# Minibinder mutations against the zinc chelation protein SecC

The target was the zinc chelation protein SecC from Pseudomonadota, or possibly one domain of it.

Target sequence: MKTADANQIYVMEFCSSICAHSEPVIVECSPVHGTAENECFELVGRKVQEFGGNQVFGWAVWEKPGVFIEAEFHSVWQQPNGTYLDINPRNPAFNIKTILFVPDKKIKYEEKQIDNIRKPLVNDNDVIRFLYLSTKRFQILNRGQRTYEHGEISLPNKEMKEYQRTIKELIKLQNTINKRYSTVIA

Starting binder sequence: SLKELAAKVKKYLTEDKIKALKKFVNSDEEEYIITDALMEVLRIISNLGGEINPDNFRELVKEIVK

Backbone model:
């Protein structure tokens, strides 16, 4: 997965489908250092408390180029001078220097989990099913009161078996998709 | 090899992720789940161009957390 390329028409169409009244913005990454990587909302909240500016909620947009695109619920720091920064720690294996961000004034962080928005870019049943199962994984983990839980989640035995089957199929589909689309560079 | 892949993946994991993976490995499959650390492993392997055997995934995670 890579930062979505704002020069692509399909990227801009996807962004518009998420929030028609919002202009996508390229945001520089300036990750805070530390061991806590999962809490961009809390990290931005602390930056606002310490240095001012605003916490801006919206969607980070990612793609496997030409294969599928997705939006991740995210927040960035609007500095007092109006400039956006993404301060979320990220895995260095992915070499992410900028993100494509769609501000969304309608979405609010209410301490419940919010799933990614996903769209296939090809008519490939393996890609379509991969995205469906990615959503199903989220649903299994976040049913009922679990949507308000953070950290480790304990599943009943039936749901654990469902989760395990879902993960196995996701792994198979990831291998298939990566082999099928591994060599095309735009 | 599984050992070589595990070493490459481990290099990109934080202590918190490794701790979560240890809990996954040491748990009874019926009583435990890991929310984001397993997906992080899958994303790292995908970025490295590796292939994952879904029937060996628990063994790969065991090797990572050694």
């Amino acid at each position: 997965m890579k930062t979505a390329d704002a020069n692509q028409i399909y990227v801009m169409e996807f962004c518009s489908s998420i929030c028609a009244h919002s202009e996508p913005v390229i945001v520089e990454c300036s990750p805070v250092h530390g061991t806590a990587e999962n809490e961009c909302f809390e990290l931005v909240g602390r930056k606002v408390q310490e240095f001012g500016g605003n916490q801006v909620f919206g969607w980070a947009v990612w793609e496997k180029p030409g294969v599928f695109i997705e939006a991740e619920f995210h927040s960035v720091w609007q500095q007092p001078n109006g400039t956006y920064l993404d301060i979320n720690p990220r895995n260095p294996a992915f070499n992410i220097k900028t993100i494509l961000f769609v501000p969304d004034k309608k979405i609010k962080y209410e301490e419940k989990q919010i799933d990614n928005i996903r769209k296939p870019l090809v008519n490939d049943n393996d890609v379509i099913r991969f995205l469906y199962l990615s959503t199903k994984r989220f649903q299994i983990l976040n049913r009922g009161q679990r949507t308000y839980e953070h950290g480790e989640i304990s599943l009943p035995n039936k749901e654990m078996k469902e989760y395990q089957r879902t993960i196995k199929e996701l792994i198979k589909l990831q291998n298939t998709i990566n082999k099928r689309y591994s060599t095309v560079i735009a | 090899s599984l050992k070589e892949l595990a070493a490459k993946v481990k290099k990109y994991l934080t202590e918190d992720k490794i701790k979560a993976l240890k809990k996954f490995v040491n748990s009874d499959e019926e009583e435990y789940i890991i929310t984001d650390a397993l997906m992080e492993v899958l994303r790292i392997i995908s970025n490295l161009g590796g292939e994952i055997n879904p029937d060996n995934f628990r063994e790969l995670v065991k090797e990572i957390v050694k």

All structures and effects on binding described here were computed, not measured.

Variant 1. The binder loop mutations Glu30→Lys and Ile33→Glu were predicted to be damaging. Glu30 had only grazed target Asn157, Met160 and Lys161, and Lys30 found no lasting partner. Position 33 traded a marginal contact with target Ile153 for one with Glu152, where like charges may be unfavorable. Binder Pro54 also lost its packing on target Lys168. The starting design was retained.

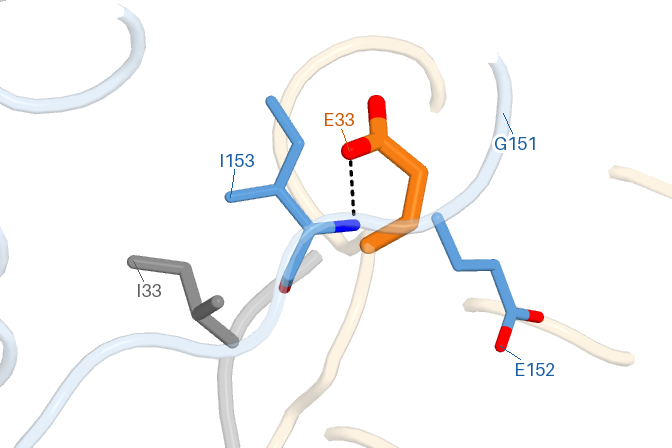
Ile33→Glu near target Gly151, Glu152 and Ile153, with the old binder overlaid on the new pose (old side chain gray, new one orange, target residues blue). Each close-up shows one of several predicted models, with close polar atoms joined by dashes; the text follows the consensus of the predictions, so the two can differ.

Variant 2. Arg43→Ile in helix 3 and Asp55→Asn in the following loop were expected to hurt badly. Ile43 still packed on target Phe94, but neutral Asn55 could not replace the salt bridge from Asp55 to target Lys168. Binder Asn47 also lost its hydrogen bond to the backbone of target Ala93. Either loss may have contributed, and both mutations were dropped.

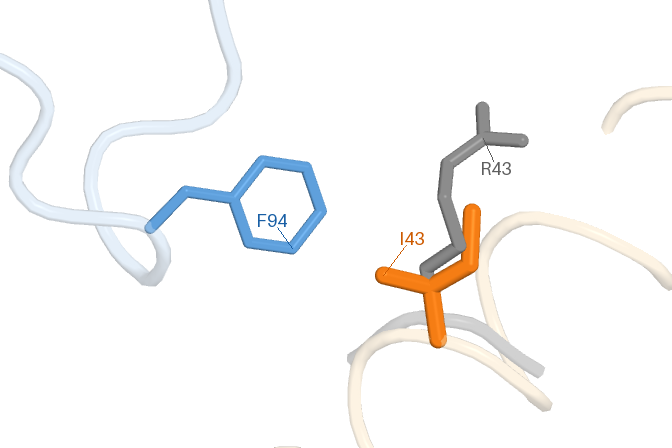
Arg43→Ile beside target Phe94.

Variant 3. The predicted effect of Met39→Tyr and Arg43→Val, both in helix 3, was strongly negative. The new side chains kept the old partners, target Arg137 and Phe94 respectively, while binder Asn47 moved its hydrogen bond from the backbone of target Ala93 to that of Met1. These changes hardly explain so large a decline, although both short, branched replacements for Arg43 may have suited the helix poorly. The starting design stayed.

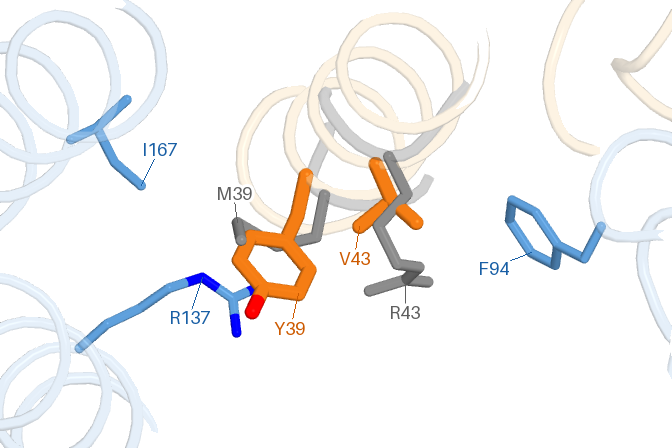
Met39→Tyr and Arg43→Val with target Phe94, Arg137 and Ile167.

Variant 4. Asp16→Asn in helix 2 and Ile44→Ser in helix 3 were predicted to be very damaging. The binder could no longer be placed on the target with confidence. Asp16 had made no stable target contact, whereas Ile44 had packed against target Asn91 and Phe94. Replacing that hydrophobic side chain with a small polar one is the likelier cause, though it was not tested alone. Neither mutation was kept.

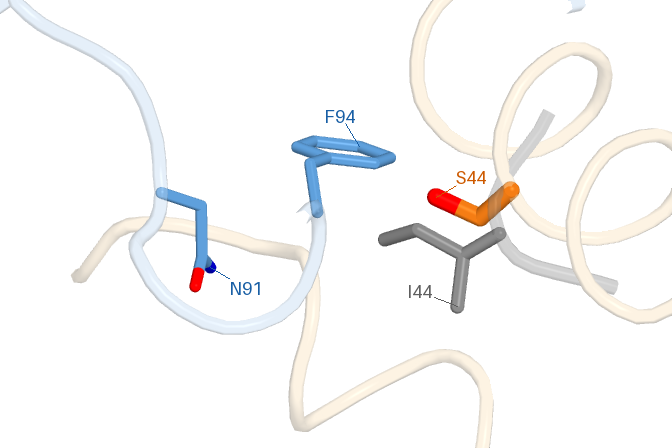
Ile44→Ser with target Asn91 and Phe94.

Variant 5. The loop mutations Glu30→Arg and Thr35→Asp were expected to help. Arg30 only brushed target Leu155 and Met160. Thr35 had lacked a steady partner, but Asp35 formed a salt bridge with target Arg137, hydrogen-bonded to Tyr163 and packed on Leu141 and Tyr163. Binder Glu31 and Ile33 gained backbone-to-backbone hydrogen bonds with target Leu155 and Ile153 respectively. Engaging this loop apparently outweighed the lost packing of binder Tyr12 on target Pro92 and binder Ile44 on target Asn91. This became the best design so far.

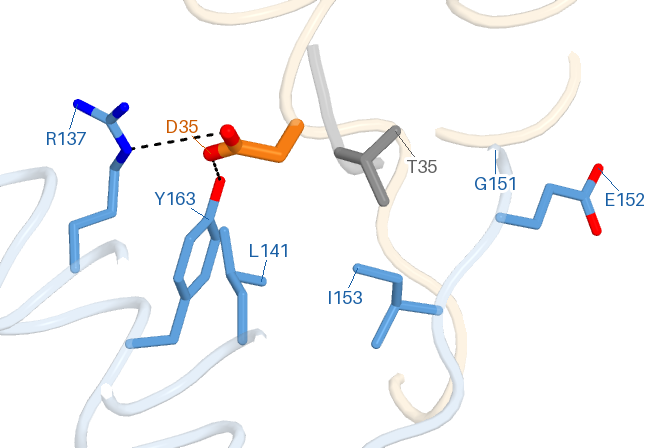
Thr35→Asp with target Arg137, Leu141, Ile153 and Tyr163 among the surrounding residues.

Variant 6. Leu42→Met in helix 3 and Glu51→Pro in the next loop had a strongly negative predicted effect. Leu42 had packed on target Ile171 and made a backbone hydrogen bond to Gln174. The binder now adopted a different pose, with Met42 against target Tyr132. Pro51 replaced neither the packing of Glu51 on target Asn175 nor its salt bridge to Lys179. Two neighboring anchors had probably been weakened at once, and variant 5 remained the best design so far.

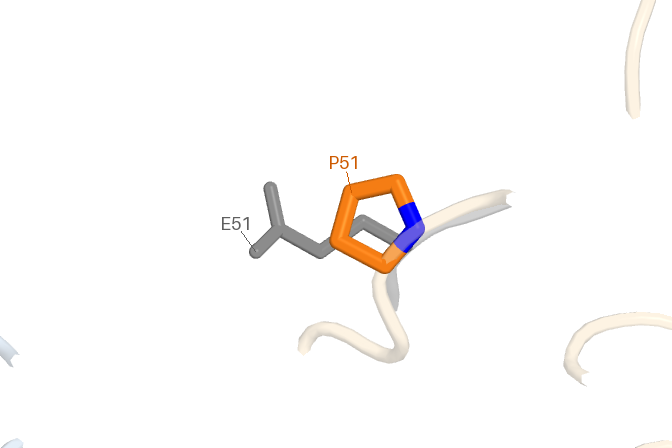
Glu51→Pro with the old binder overlaid on the new pose and no target residue near enough to draw.

Variant 7. The loop mutations Asp35→Trp and Pro54→Trp were expected to hurt considerably. Trp35 packed on target Tyr163, Gln164, Ile167 and Lys168 but gave up the salt bridge and hydrogen bond of Asp35. Pro54 had rested on target Lys168, Ile171 and Lys172, whereas Trp54 reached only Ile171. The pose shifted, perhaps to fit the bulky rings. Binder Tyr12 and Tyr32 gained packing, but the backbone bonds of Glu31 and Ile33 were lost, as was the salt bridge from binder Lys23 to target Glu152. Both mutations were discarded.

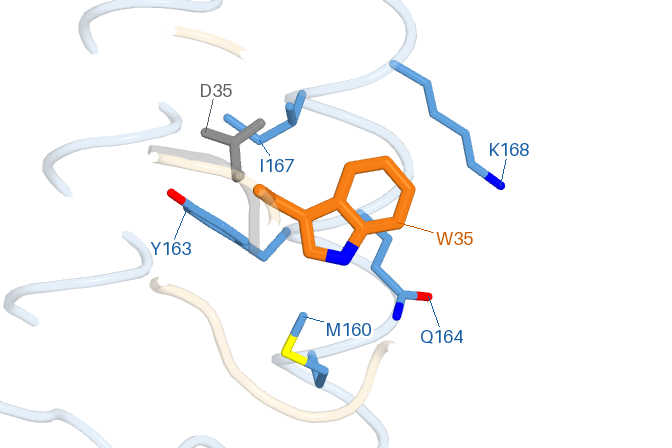
Asp35→Trp near target Tyr163, Gln164, Ile167 and Lys168, with the old binder overlaid on the new pose.

Variant 8. Ile33→Pro in the loop and Asn47→Glu in helix 3 were predicted to be highly advantageous. Ile33 had paired its backbone with target Ile153 and packed on Leu155, Met160 and Tyr163. Proline lacks a backbone NH to donate, and in the shifted pose Pro33 instead accepted a backbone hydrogen bond from target Tyr163. Position 47 stayed on target Phe94 but switched its hydrogen bond from the backbone of Ala93 to that of Met1. Binder Glu31 now bonded to target Gln164 rather than Leu155, and binder Tyr12 and Arg30 gained packing on target Pro92 and Met160 respectively, while Asp35 left target Arg137 and Leu141. Proline may have held the loop in a better-fitting shape, but the two mutations were not separated. This became the best design so far.

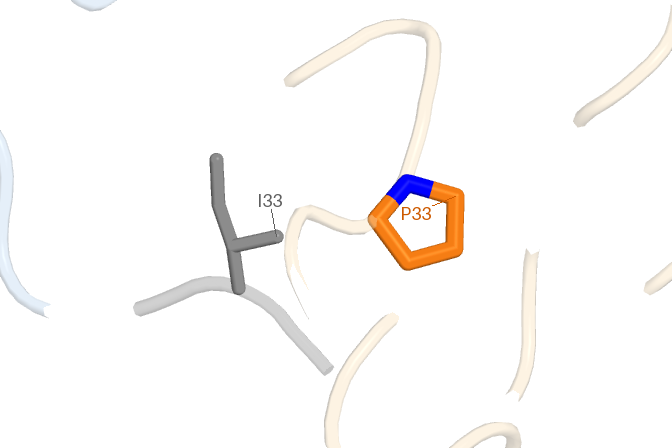
Ile33→Pro with the old binder overlaid on the new pose and no target residue within drawing range.

Variant 9. The predicted effect of Tyr12→Asp in helix 1 and Ile34→Val in the loop was negative. Asp12 kept the backbone hydrogen bond to target Asn91 and the packing on Ala93, but not that on Pro92. Ile34 had nestled against target Ile153, Met160 and Tyr163, while the shorter valine held no steady contact. As the pose shifted, binder Glu31 and Tyr32 lost their bonds to target Gln164, and Glu31 its salt bridge to Lys168. The return of binder Asp35 to target Arg137 evidently did not compensate, and variant 8 was retained.

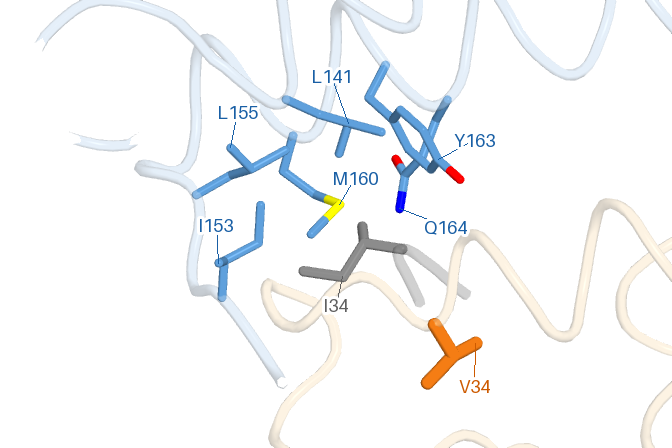
Ile34→Val with target Ile153, Met160, Tyr163 and their neighbors.

Variant 10. Ser46→Lys in helix 3 and Glu51→Arg in the adjoining loop were predicted to be severely damaging. No reliable pose emerged. Ser46 had hydrogen-bonded to target Asn178, and Glu51 had paired with target Lys179, so two long, positive side chains near that lysine plausibly turned attraction into repulsion. Neither was carried forward.

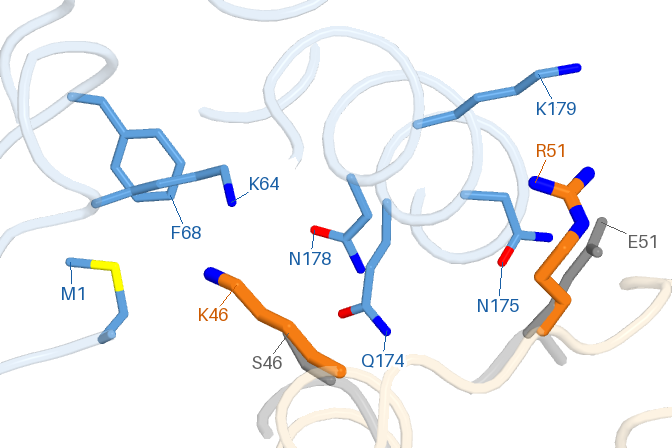
Ser46→Lys and Glu51→Arg with nearby target residues, including Gln174, Asn175, Asn178 and Lys179.

Variant 11. Pro33→Glu in the loop and Glu47→Ile in helix 3 were expected to hurt. Glu33 merely grazed target Asn38 in place of the backbone bond to Tyr163. Ile47 still packed on target Phe94, but its nonpolar side chain could not hydrogen-bond to Met1. The pose shifted, and binder Glu31 left target Gln164 and Lys168 for the like-charged Glu152, consistent with proline having helped position the loop. Variant 8 stayed.

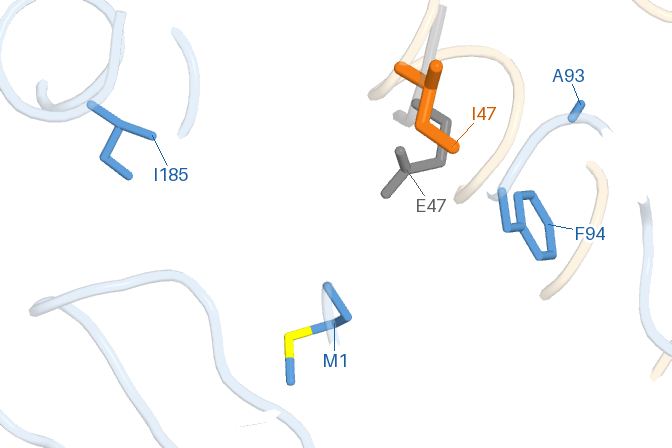
Glu47→Ile with target Met1, Ala93, Phe94 and Ile185.

Variant 12. For the loop mutations Tyr32→Asp and Glu51→Asn, the predicted effect was strongly negative. The binder's placement became uncertain. Tyr32 had lain across target Gln164, Ile167, Lys168 and Ile171, with a backbone hydrogen bond to Gln164. A small, charged aspartate would cover that partly hydrophobic surface poorly, and neutral Asn51 could not form a salt bridge with target Lys179. The pair was rejected.

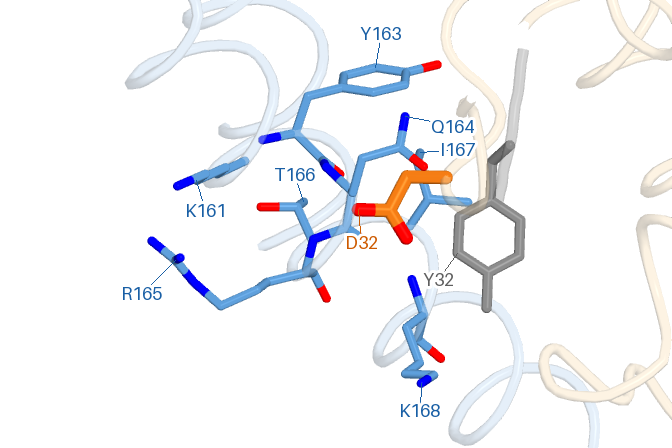
Tyr32→Asp overlaid on the earlier design's pose, with target residues including Gln164, Ile167 and Lys168.

Variant 13. Tyr32→His in the loop and Glu47→Tyr in helix 3 were expected to hurt substantially. In a shifted pose, His32 only skimmed target Glu152, Ile153, Ser154 and Met160, suggesting that a smaller, more polar ring could not stand in for tyrosine. Tyr47 packed on target Ala93 and Phe94 and bonded to the backbone of Ala93 instead of Met1. Binder Asp35 regained target Arg137, but the Glu31 bond to target Gln164 was lost. The best design so far was unchanged.

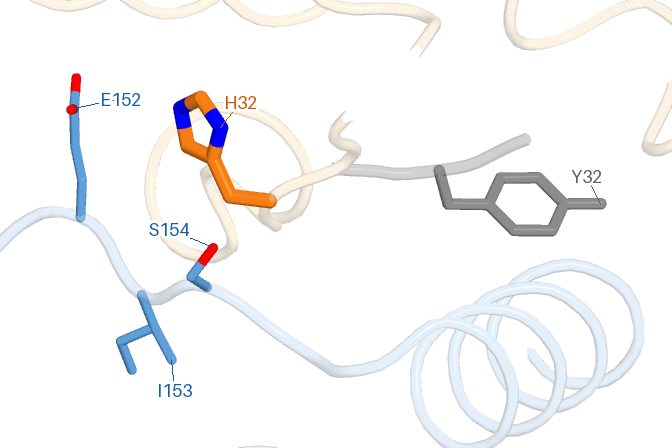
Tyr32→His near target Glu152, Ile153 and Ser154, with the old binder overlaid on the new pose.

Variant 14. Ile34→Met in the loop and Leu42→Trp in helix 3 were predicted to be very damaging. Met34 exchanged the packing of Ile34 for glancing contacts with target Leu141 and Tyr163, and binder Pro33 lost its bond to that tyrosine. Trp42 packed on target Phe130, Leu170, Ile171 and Gln174 but lacked the backbone bond of Leu42 to Gln174. Fit seems to have mattered more than added bulk, and neither mutation was kept.

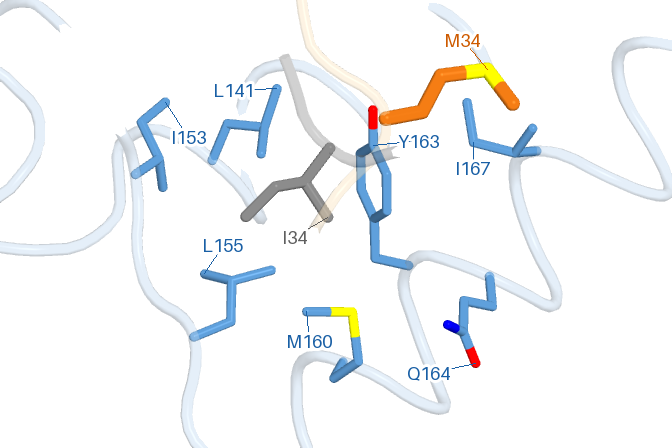
Ile34→Met with target Leu141, Ile153, Met160, Tyr163 and adjacent residues.

Variant 15. Tyr12→Ser in helix 1 and Tyr32→Glu in the loop had a strongly negative predicted effect. Neither new residue held a stable target contact, so the packing and backbone bonds of both tyrosines disappeared. The pose shifted, and binder Glu31 and Pro33 lost their links to target Gln164, Lys168 and Tyr163. Removing aromatic packing at two separate sites probably loosened the interface, and the mutations were dropped.

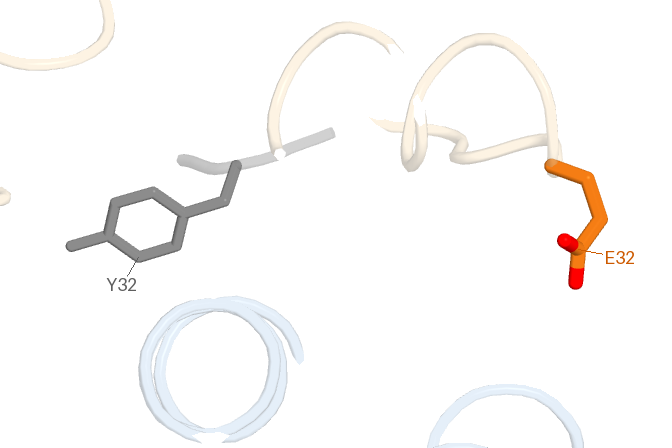
Tyr32→Glu with the old binder overlaid on the new pose and no target residue close enough to show.

The best design overall was variant 8, carrying Glu30→Arg, Ile33→Pro, Thr35→Asp and Asn47→Glu. Its interface was modelled with confidence, and it was predicted to be far better than the starting design.

Final binder sequence: SLKELAAKVKKYLTEDKIKALKKFVNSDEREYPIDDALMEVLRIISELGGEINPDNFRELVKEIVK

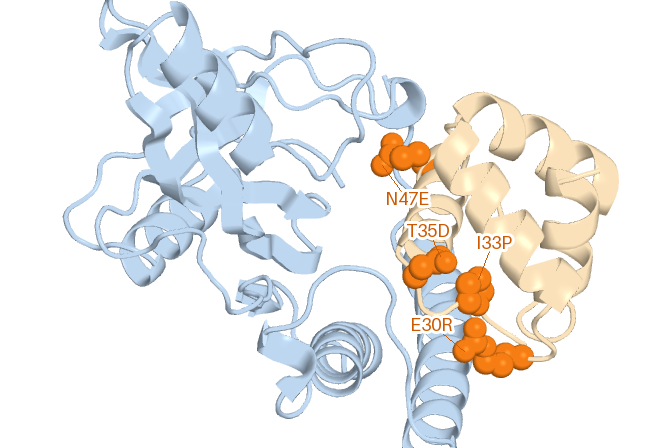
The final complex, with the target pale blue, the binder pale orange and the side chains that differ from the start as orange spheres.

Because mutations came in pairs, preferences at single positions remain inferences. Along the target surface from Met160 to Lys179, the predictions favored a large aromatic residue at binder position 32, proline at 33, isoleucine at 34, leucine at 42 and a compact proline at 54. Acidic binder residues complemented the target's lysines, with Glu31 and Asp55 at Lys168 and Glu51 at Lys179, while the small, polar Ser46 bonded to target Asn178. Around target Asn91 to Phe94, the predictions favored binder Tyr12, a long Arg43, a hydrophobic residue at 44 and Glu47, which also reached the backbone of target Met1.

The predictions disfavored variants that replaced either interface tyrosine with a smaller polar residue, removed the negative charge at binder position 51 or 55, put glutamate at 33, or placed tryptophan at 35, 42 or 54. The salt bridge from binder Asp35 to target Arg137 appeared dispensable, and not worth regaining at the cost of the loop's contacts with target Gln164.